# Mutating a minibinder against molybdenum cofactor cytidylyltransferase

The target is molybdenum cofactor cytidylyltransferase from Crassaminicella thermophila.

Target sequence: MCLISYKRRGSFMVGAVILAAGMSRRMEEGKLLLPFNGHTIIEEVIDNVKKSKVDFIEIVYGHEGEKIKRIANKKEIVSIYNPDYKKGQSTSVKLGMKNMPNRIEGVLFILGDQPFINSFVINRIIDAFYSYKASIVVPLYEGKRGNPVLFHRKWRESIYSLKGDEGARKILLQNPDKIRYVEFDDSSYNLDIDTKEDYTYALSIANKYFLDNKIRI

Starting binder sequence: SEPFRSIRMLAAYFGGDDLSAEELALAVEQLAIYYAKHLDEMTEEEREEAWELIFELFQRYLEKLEEEQ

Folding the sequences together gives this model.
């Protein structure tokens, strides 16, 4: 298993779970494999996590399994097939937490369809986890809660009790006093690609123009 | 519209060649960027047809990717 090359640089280790098993029915199949920034959406997400202070990376997949598995192998990160992916996001969240090595003290849940969550965002969340000794860290994007969310491993039993399409959100709603927020002034970090409109917008902000290569008719 | 005709021509051009998966991925990305830039110049019907043409190339990319592995 190839892990991020350095180990602990402080008191705590943080692992990332990339959630790639949920499929939007609003966008056609294979959305995480759509071309983006010279590779695919999911590769952009993986690369952003690899550039961060995260110590361990796993990706939980369901639909498009063989292609996601091959990408994970190429990127040298752990991949986990979720046979229950159709039963809701909670099954992937539980599986990611259960597979996380015991030495990992903070678990960061990252959505596979958010390619603008870069290492700056991830590192700010991790830094808050260390600095405040927070048990839950949640980003705010222009005042609105978003992803990724970081949980101290002590929340593992609460995570194991999630059901259906319950994500980490249920735990947040039940424990508002346990949350440390990190503020960001740009809501585009939190863009998720769910529709073709989302995808075309994402391309426009990631790429400047198509000008010099105007296509001949 | 001119952007729609361009997308139609290029999708047909890229669809007619034996492109590698990497070449198809690049073609899909560039057409999607062009599509996104010119949305306001197309009717709703043209937008739907243009997207479908781009998505067909994407499906060919996925098929080609499987063949090369």
């Amino acid at each position: 298993m190839c892990l991020i090359s350095y180990k602990r640089r402080g008191s705590f280790m943080v692992g990332a779970v990339i959630l790639a098993a949920g499929m939007s029915r609003r966008m056609e199949e294979g959305k995480l494999l759509l071309p983006f920034n010279g590779h695919t959406i999911i590769e952009e997400v993986i690369d952003n996590v690899k550039k961060s202070k995260v110590d361990f990376i796993e990706i939980v997949y369901g639909h498009e399994g063989e292609k996601i598995k091959r990408i994970a192998n190429k990127k040298e990160i752990v991949s986990i097939y979720n046979p229950d992916y159709k039963k809701g996001q909670s099954t992937s969240v539980k599986l990611g937490m259960k597979n996380m090595p015991n030495r990992i003290e903070g678990v960061l849940f990252i959505l596979g369809d958010q390619p603008f969550i870069n290492s700056f965002v991830i590192n700010r969340i991790i830094d808050a986890f260390y600095s405040y000794k927070a048990s839950i860290v949640v980003p705010l994007y222009e005042g609105k809660r978003g992803n990724p969310v970081l949980f101290h491993r002590k929340w593992r039993e609460s995570i194991y009790s999630l059901k259906g399409d319950e994500g980490a959100r249920k735990i947040l709603l039940q424990n508002p006093d346990k949350i440390r927020y990190v503020e960001f002034d740009d809501s585009s970090y939190n863009l998720d690609i769910d529709t073709k409109e989302d995808y075309t917008y994402a391309l426009s902000i990631a790429n400047k123009y198509f000008l010099d290569n105007k296509i001949r008719i | 519209s001119e952007p729609f005709r361009s997308i139609r021509m290029l999708a047909a051009y890229f669809g007619g060649d034996d492109l590698s998966a990497e070449e198809l991925a690049l073609a899909v990305e560039q057409l999607a960027i062009y599509y996104a830039k010119h949305l306001d110049e197309m009717t709703e019907e043209e937008r739907e047809e243009a997207w479908e043409l781009i998505f067909e190339l994407f499906q060919r990319y996925l098929e080609k990717l499987e063949e090369e592995q």

Every structure and binding outcome described here is a computational prediction, not a measurement.

1. The starting binder is the first working design. Its Phe58, on helix 3, rests against Gly30, Leu33, Leu34 and Pro35 of the target. What consequence does F58H have for binding? Predicted binding becomes weaker, and the mutation is dropped. The candidate cannot be placed reliably on the target. A likely reason is that histidine, smaller and more polar than phenylalanine, is a poor partner for a patch of leucines and proline.

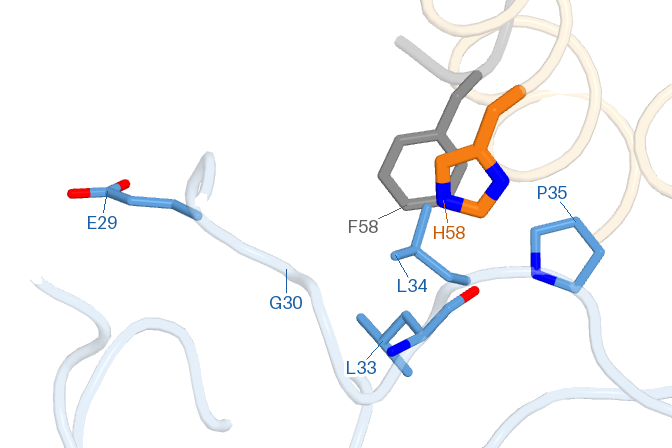
F58H beside target Gly30, Leu33, Leu34 and Pro35, with the old side chain in gray, the new one in orange and the target's residues in blue. Each close-up shows one of several predicted models, with close polar atoms joined by dashes; the text goes by what most predictions agree on, which may be fewer bonds.

2. Binder Lys37, on helix 2, only grazes target Phe210. How does the K37Y candidate bind compared with the working design? It is predicted to bind more weakly, so lysine stays. No dependable binding arrangement emerges. Tyrosine replaces a flexible, charged chain with a bulky ring, but the faint original contact does not explain the loss.

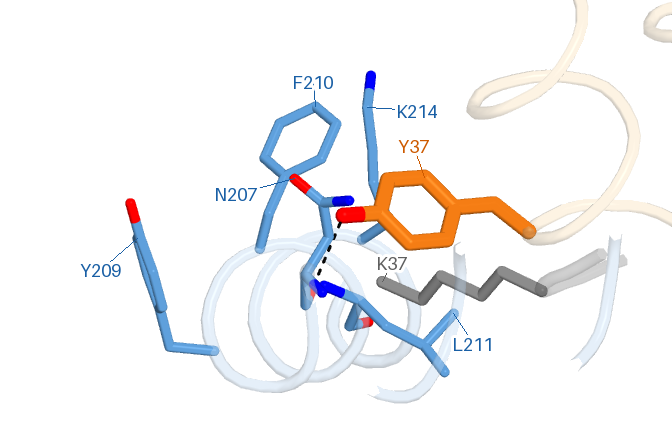
K37Y near target Asn207, Tyr209, Phe210 and Leu211.

3. On helix 2, binder Glu29 lies against target Pro35 and Phe36 and hydrogen bonds to the backbone of Asn37 and Gly38, while binder Ile33 touches target Leu203. Will the target be bound less tightly after E29D/I33L? Yes, far less tightly in the prediction, and the pair is discarded. The binder's position becomes uncertain. Aspartate is one carbon shorter than glutamate and may fail to reach the target backbone, although this candidate alone cannot separate the two mutations.

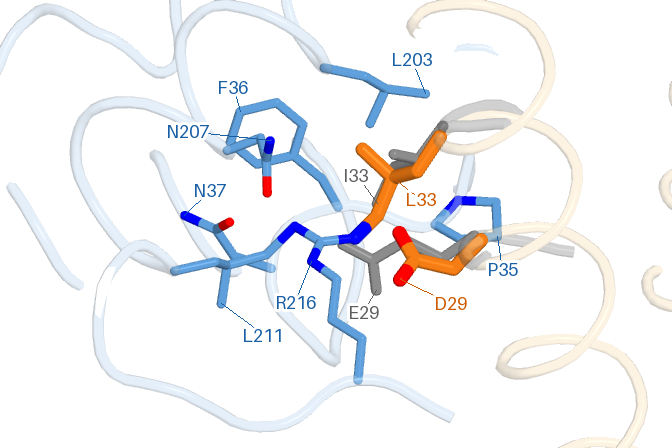
E29D/I33L with target Pro35, Phe36, Asn37 and Leu203.

4. Does I33L alone, at the binder position that touches target Leu203, make the binder stickier? No, it is predicted to be about equally sticky, and Ile33 stays. Leucine, a hydrophobic side chain of the same size, keeps the Leu203 contact, while binder Phe55 loses touch with target Glu28. This suggests that the previous candidate suffered from E29D, either by itself or in combination with I33L.

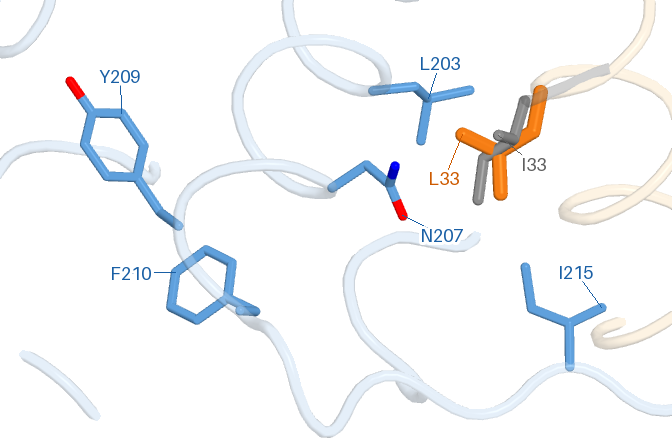
I33L near target Leu203, Asn207 and Phe210.

5. Binder Trp51, on helix 3, lies against target Lys196 and Tyr199, and binder Lys37 brushes target Phe210. What does K37R/W51F do to binding? Computed binding becomes much weaker, and neither mutation is kept. There is no trustworthy model of the complex. Arginine preserves the charge at a marginal position, so shrinking the tryptophan ring is the more plausible cause, but it is not tested alone.

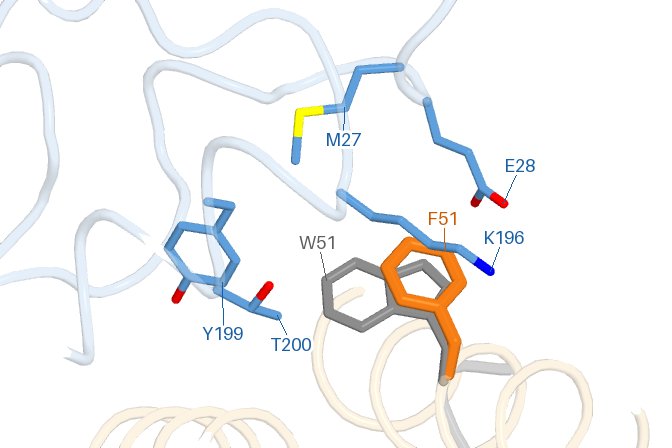
W51F, with the candidate laid onto the earlier design's pose, near target Met27, Lys196 and Tyr199.

6. Binder Gln30 and Tyr34, on helix 2, have only glancing contact with target Phe210, whereas binder Phe58 covers the target patch around Leu34. How does Q30N/Y34Q/F58L compare with the working design? It is expected to bind more weakly and is set aside. The prediction settles on no clear placement. Leucine may cover the patch less fully than a flat aromatic ring, though the other mutations could also contribute.

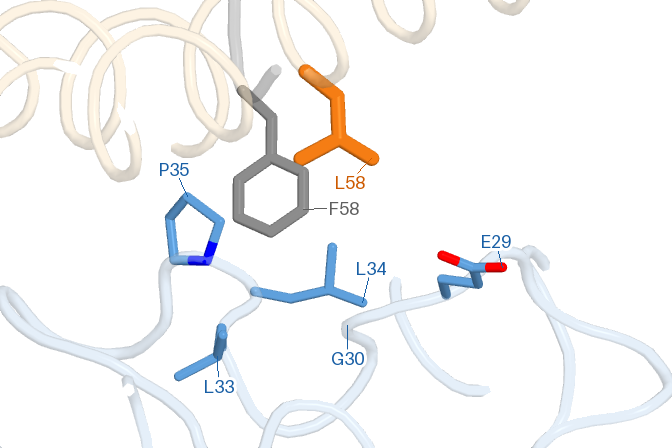
F58L beside target Gly30, Leu33, Leu34 and Pro35.

7. Binder Glu29 holds the target loop from Pro35 to Gly38, binder Ile33 meets target Leu203, and the binder's terminal Gln69 leans on target Arg70. Will the target be held less tightly after E29F/I33T/Q69W? Yes, the predicted hold is looser, and the working design is unchanged. The new contacts cannot be read with confidence. Phenylalanine cannot make glutamate's side-chain hydrogen bonds, and threonine offers less hydrophobic surface than isoleucine. Either change, or the bulky tryptophan, might be responsible.

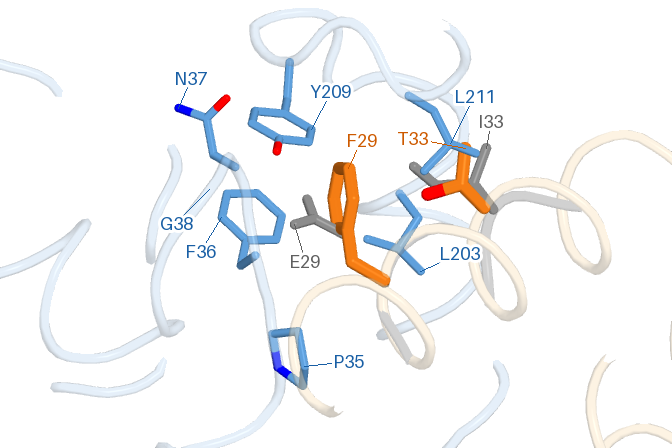
E29F/I33T with target Pro35, Phe36, Asn37, Gly38 and Leu203.

8. Binder Glu2, at the start of helix 1, has no lasting contact with the target. Does E2D make the binder stickier? No, it is modelled as about equally sticky, and Glu2 stays. Asp2 finds no regular partner either, so the result fits a charge-preserving change outside the interface.

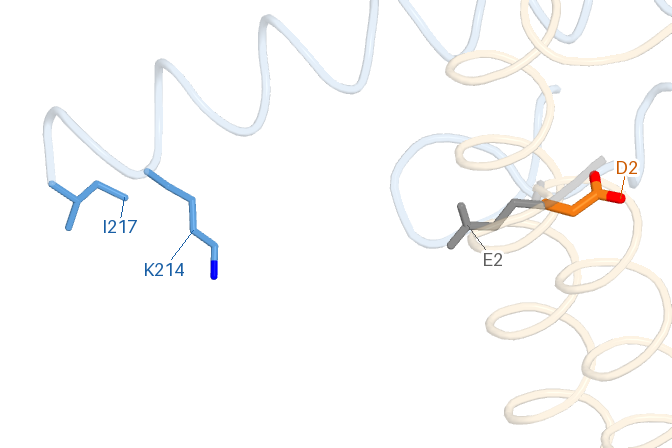
E2D with target Lys214 and Ile217.

9. On helix 2, binder Ala32 scarcely reaches target Tyr199 and Leu203, and binder Leu39 skims target Thr200. On helix 3, binder Phe55 touches target Glu28. What consequence does A32F/L39Y/F55W have? Predicted binding becomes stronger, and this candidate becomes the working design. Phe32 now spans target Leu34, Pro35 and Tyr199, Tyr39 settles against target Thr200, and Trp55 covers target Met27, Glu28 and Leu34. Binder Glu29 loses its hydrogen bond to target Asn37. The larger aromatic side chains probably bury surface that was poorly covered before, but the gain belongs to the mutations as a group.

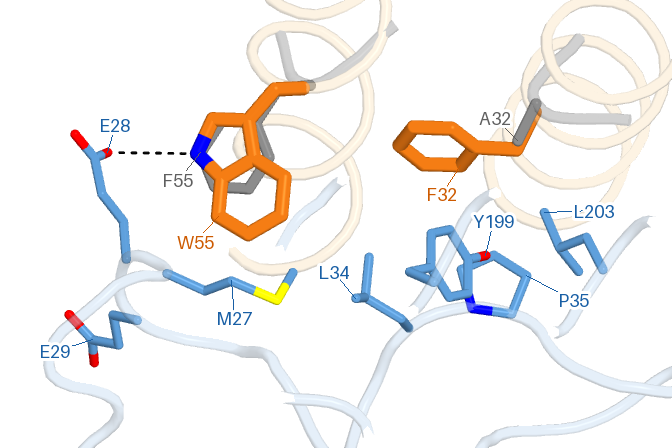
A32F/F55W among target Met27, Glu28, Leu34, Pro35 and Tyr199.

10. Binder Glu2 still has no steady partner, and binder Phe58 still sits on target Gly30, Leu33, Leu34 and Pro35. How does E2A/F58Y bind relative to the working design? It binds more weakly in the prediction and is not kept. Ala2 stays out of the interface, while Tyr58 keeps most of the packing and hydrogen bonds to the backbone of target Gly30, Leu33 and Leu34. Binder Glu29 also regains its bond to target Asn37, and binder Glu48 is no longer near the like charge of target Glu197. These favorable-looking contacts do not explain the loss. Burying the hydroxyl may cost more than its bonds repay, though E2A cannot be excluded.

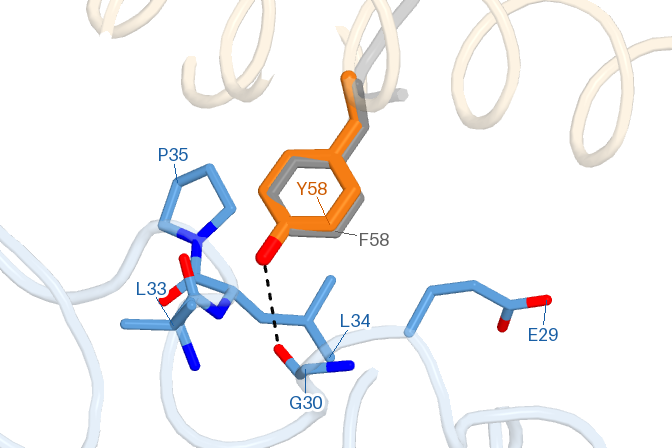
F58Y beside target Gly30, Leu33, Leu34 and Pro35.

11. Binder Arg5, on helix 1, makes no persistent target contact, and in the working design binder Ile33 now lies against target Asn207 and Phe210. Will the target be bound less tightly after R5E/I33L? No, it is predicted to be bound more tightly, and both mutations join the working design. Leu33 of the binder meets target Leu203, while Glu5 has no steady partner. Leucine may fit better now that Phe32 is its neighbor, or the charge reversal may act at a distance. Since I33L was neutral in the starting design, neither mutation can take sole credit.

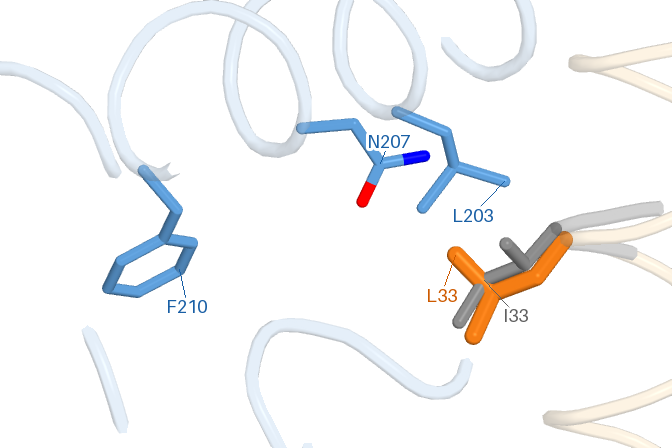
I33L with target Leu203, Asn207 and Phe210.

12. Binder Leu65, late in helix 3, has no consistent contact with the target. Does L65G make the binder stickier? No, it is computed to be less sticky, and leucine stays. Gly65 has no regular contact either, so the cause is probably indirect. Glycine tends to destabilize helices and may loosen the segment that presents binder Leu62 and Glu66 to the target.

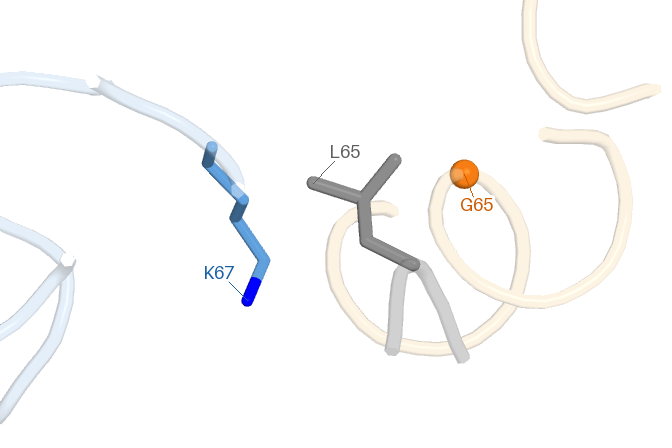
L65G near target Lys67.

13. Binder Trp55 covers target Met27, Glu28, Glu29 and Leu34, binder Phe58 occupies the adjoining patch around Pro35, and binder Gln69 touches and hydrogen bonds to target Arg70. What happens to binding with W55L/F58Y/Q69M? It is predicted to become much weaker, and the candidate is dropped. No reliable docking arrangement remains. Losing the broad tryptophan surface and the glutamine's hydrogen bond could both hurt, and F58Y has already appeared in a weaker candidate, but their shares are unknown.

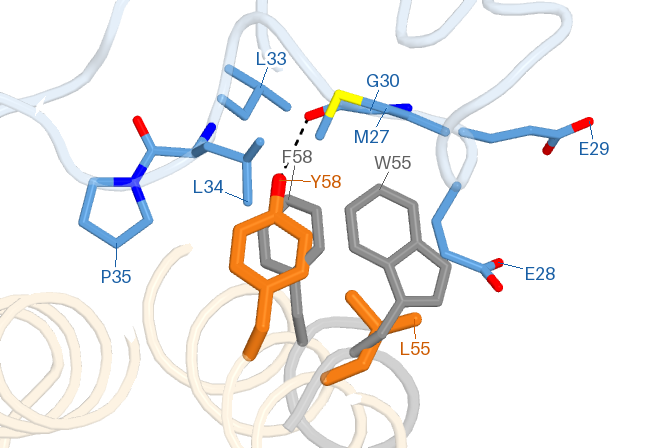
W55L/F58Y with target Met27, Glu28, Leu33, Leu34 and Pro35.

14. Binder Glu29 touches target Pro35 and bonds to the Gly38 backbone, binder Phe58 covers target Gly30 and Leu33 to Pro35, and binder Glu66 forms a salt bridge with target Lys67. How does E29R/F58M/E66D compare with the working design? Its modelled binding is far weaker, so it is discarded. Arg29 has no stable target contact, Met58 keeps the leucines and proline but misses Gly30, and Asp66 pairs with target Arg70 instead. Binder Gln59 loses its hydrogen bond to the backbone of target Glu29, although binder Trp51 gains contact with target Leu34. The lost backbone bonds and the missing ring plausibly add up.

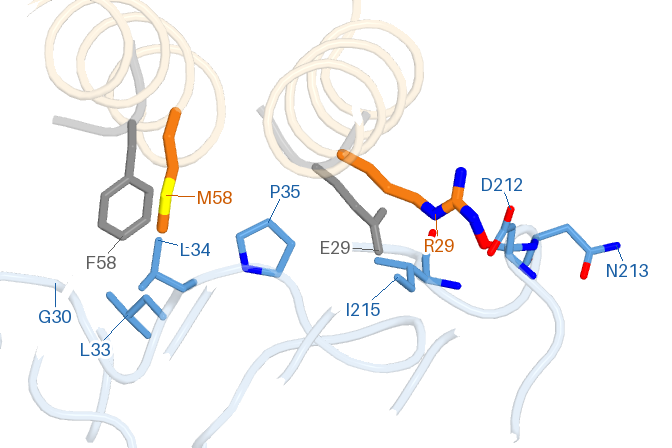
E29R/F58M with target Gly30, Leu33, Leu34, Pro35 and Asp212.

15. Binder Phe32 bridges target Leu34, Pro35 and Tyr199. On helix 3, binder Glu48 forms a salt bridge with target Lys196 close to the like charge of Glu197, and binder Glu52 has no regular partner. Will the target be bound less tightly after F32L/E48Q/E52Y? Yes, predicted binding falls sharply, and the working design stands. The binder has no well-defined position on the target. Any relief of charge repulsion is presumably outweighed by the smaller side chain at 32, the removal of the salt bridge or the added bulk at 52.

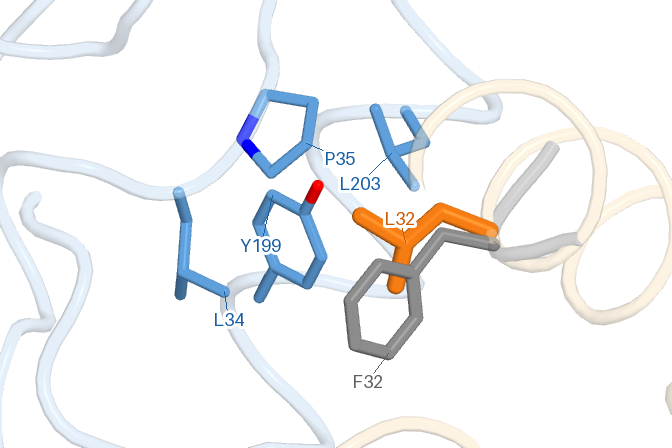
F32L, with the candidate laid onto the earlier design's pose, near target Leu34, Pro35, Tyr199 and Leu203.

16. Binder Val28, on helix 2, rests on target Pro35, and binder Phe32 touches that proline along with target Leu34 and Tyr199. Does V28A/F32L make the binder stickier? No, it is expected to be far less sticky and is rejected. Ala28 loses the proline, Leu32 keeps Pro35 and Tyr199 but not Leu34, and the binder shifts. Its Glu29, Tyr35 and Ala36 leave target Pro35, Thr200 and Leu203, respectively, while its Phe14 finds target Leu211 and Ile215 and its Glu23 finds target Phe210. Shrinking both side chains seems to unseat helix 2, and the new contacts do not compensate.

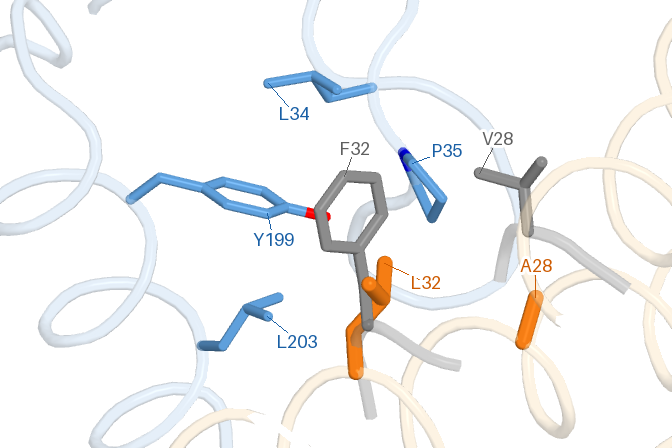
V28A/F32L with target Leu34, Pro35, Tyr199 and Leu203.

17. Binder Ala36, on helix 2, sits against target Leu203. What consequence does A36Y have for binding? Computed binding becomes much weaker, and alanine stays. The complex can no longer be modelled with confidence. The binder and target helices probably approach so closely here that a methyl group fits and a tyrosine ring does not.

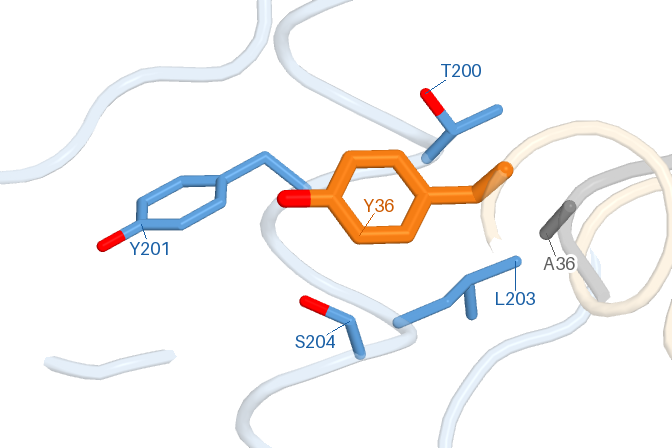
A36Y near target Thr200, Tyr201, Leu203 and Ser204.

18. Binder Ala25, on helix 2, only just reaches target Pro35. How does the A25F candidate bind compared with the working design? It is predicted to bind far more tightly and becomes the working design. Phe25 lies against target Pro35, His39 and Thr40. Binder Phe32 gives up its contact with Pro35, and binder Glu66 loses its packing against target Lys67 while keeping the salt bridge. Unlike Ala36, which was already in close contact, Ala25 apparently had room beside it for a ring to cover more of the target loop.

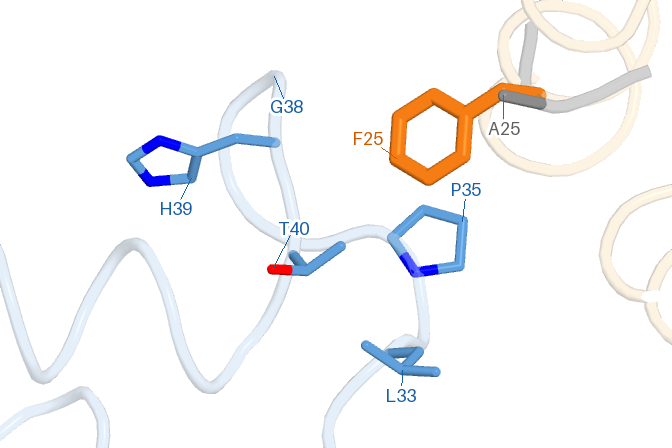
A25F beside target Pro35, Gly38, His39 and Thr40.

The best design overall is candidate 18, which carries R5E/A25F/A32F/I33L/L39Y/F55W. It is predicted to bind far better than the starting binder, and its interface is modelled with confidence.

Final binder sequence: SEPFESIRMLAAYFGGDDLSAEELFLAVEQLFLYYAKHYDEMTEEEREEAWELIWELFQRYLEKLEEEQ

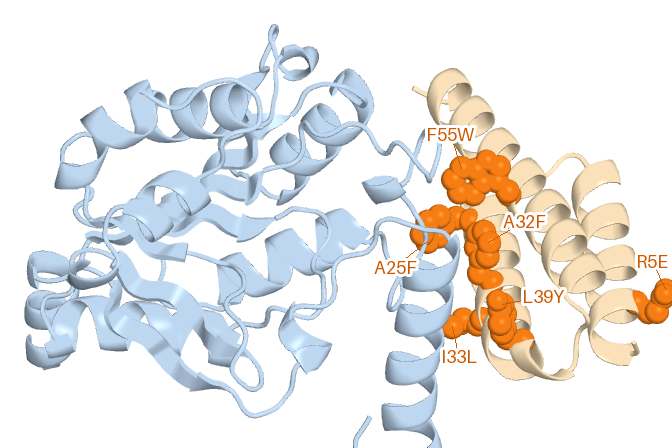
The whole final complex, with the target in pale blue, the binder in pale orange and the side chains that differ from the start as orange spheres.

The predictions favor a binder whose helices 2 and 3 lay aromatic side chains across the target stretch from Met27 to Thr40 and the neighboring helix from Lys196 to Leu203. Binder Phe25, Phe32, Trp55 and Phe58, helped by Val28, surround target Leu34 and Pro35. Binder Trp51 spans target Met27, Lys196 and Tyr199, and binder Tyr35 and Tyr39 cover target Thr200. Opposite target Leu203, the favored binder residues are an aliphatic one at 33 and a small one at 36.

Around this core, the predicted interface uses polar side chains with enough reach. Binder Glu29 and Gln59 bond to the target backbone at Gly38 and Glu29, binder Glu48 and Glu66 pair with target Lys196 and Lys67, and binder Gln69 bonds to target Arg70. None of these positions is tested alone.

In the binder, the predictions disfavor histidine at 58, tyrosine at 36 or 37, and glycine at 65. Less directly, because the mutations come in groups, they also disfavor other replacements for Phe58, the replacements tried for Glu29, and smaller side chains at 28, 32, 51 and 55. They favor added bulk where a small residue falls short of the target's Pro35 loop, provided the existing close contacts are largely preserved.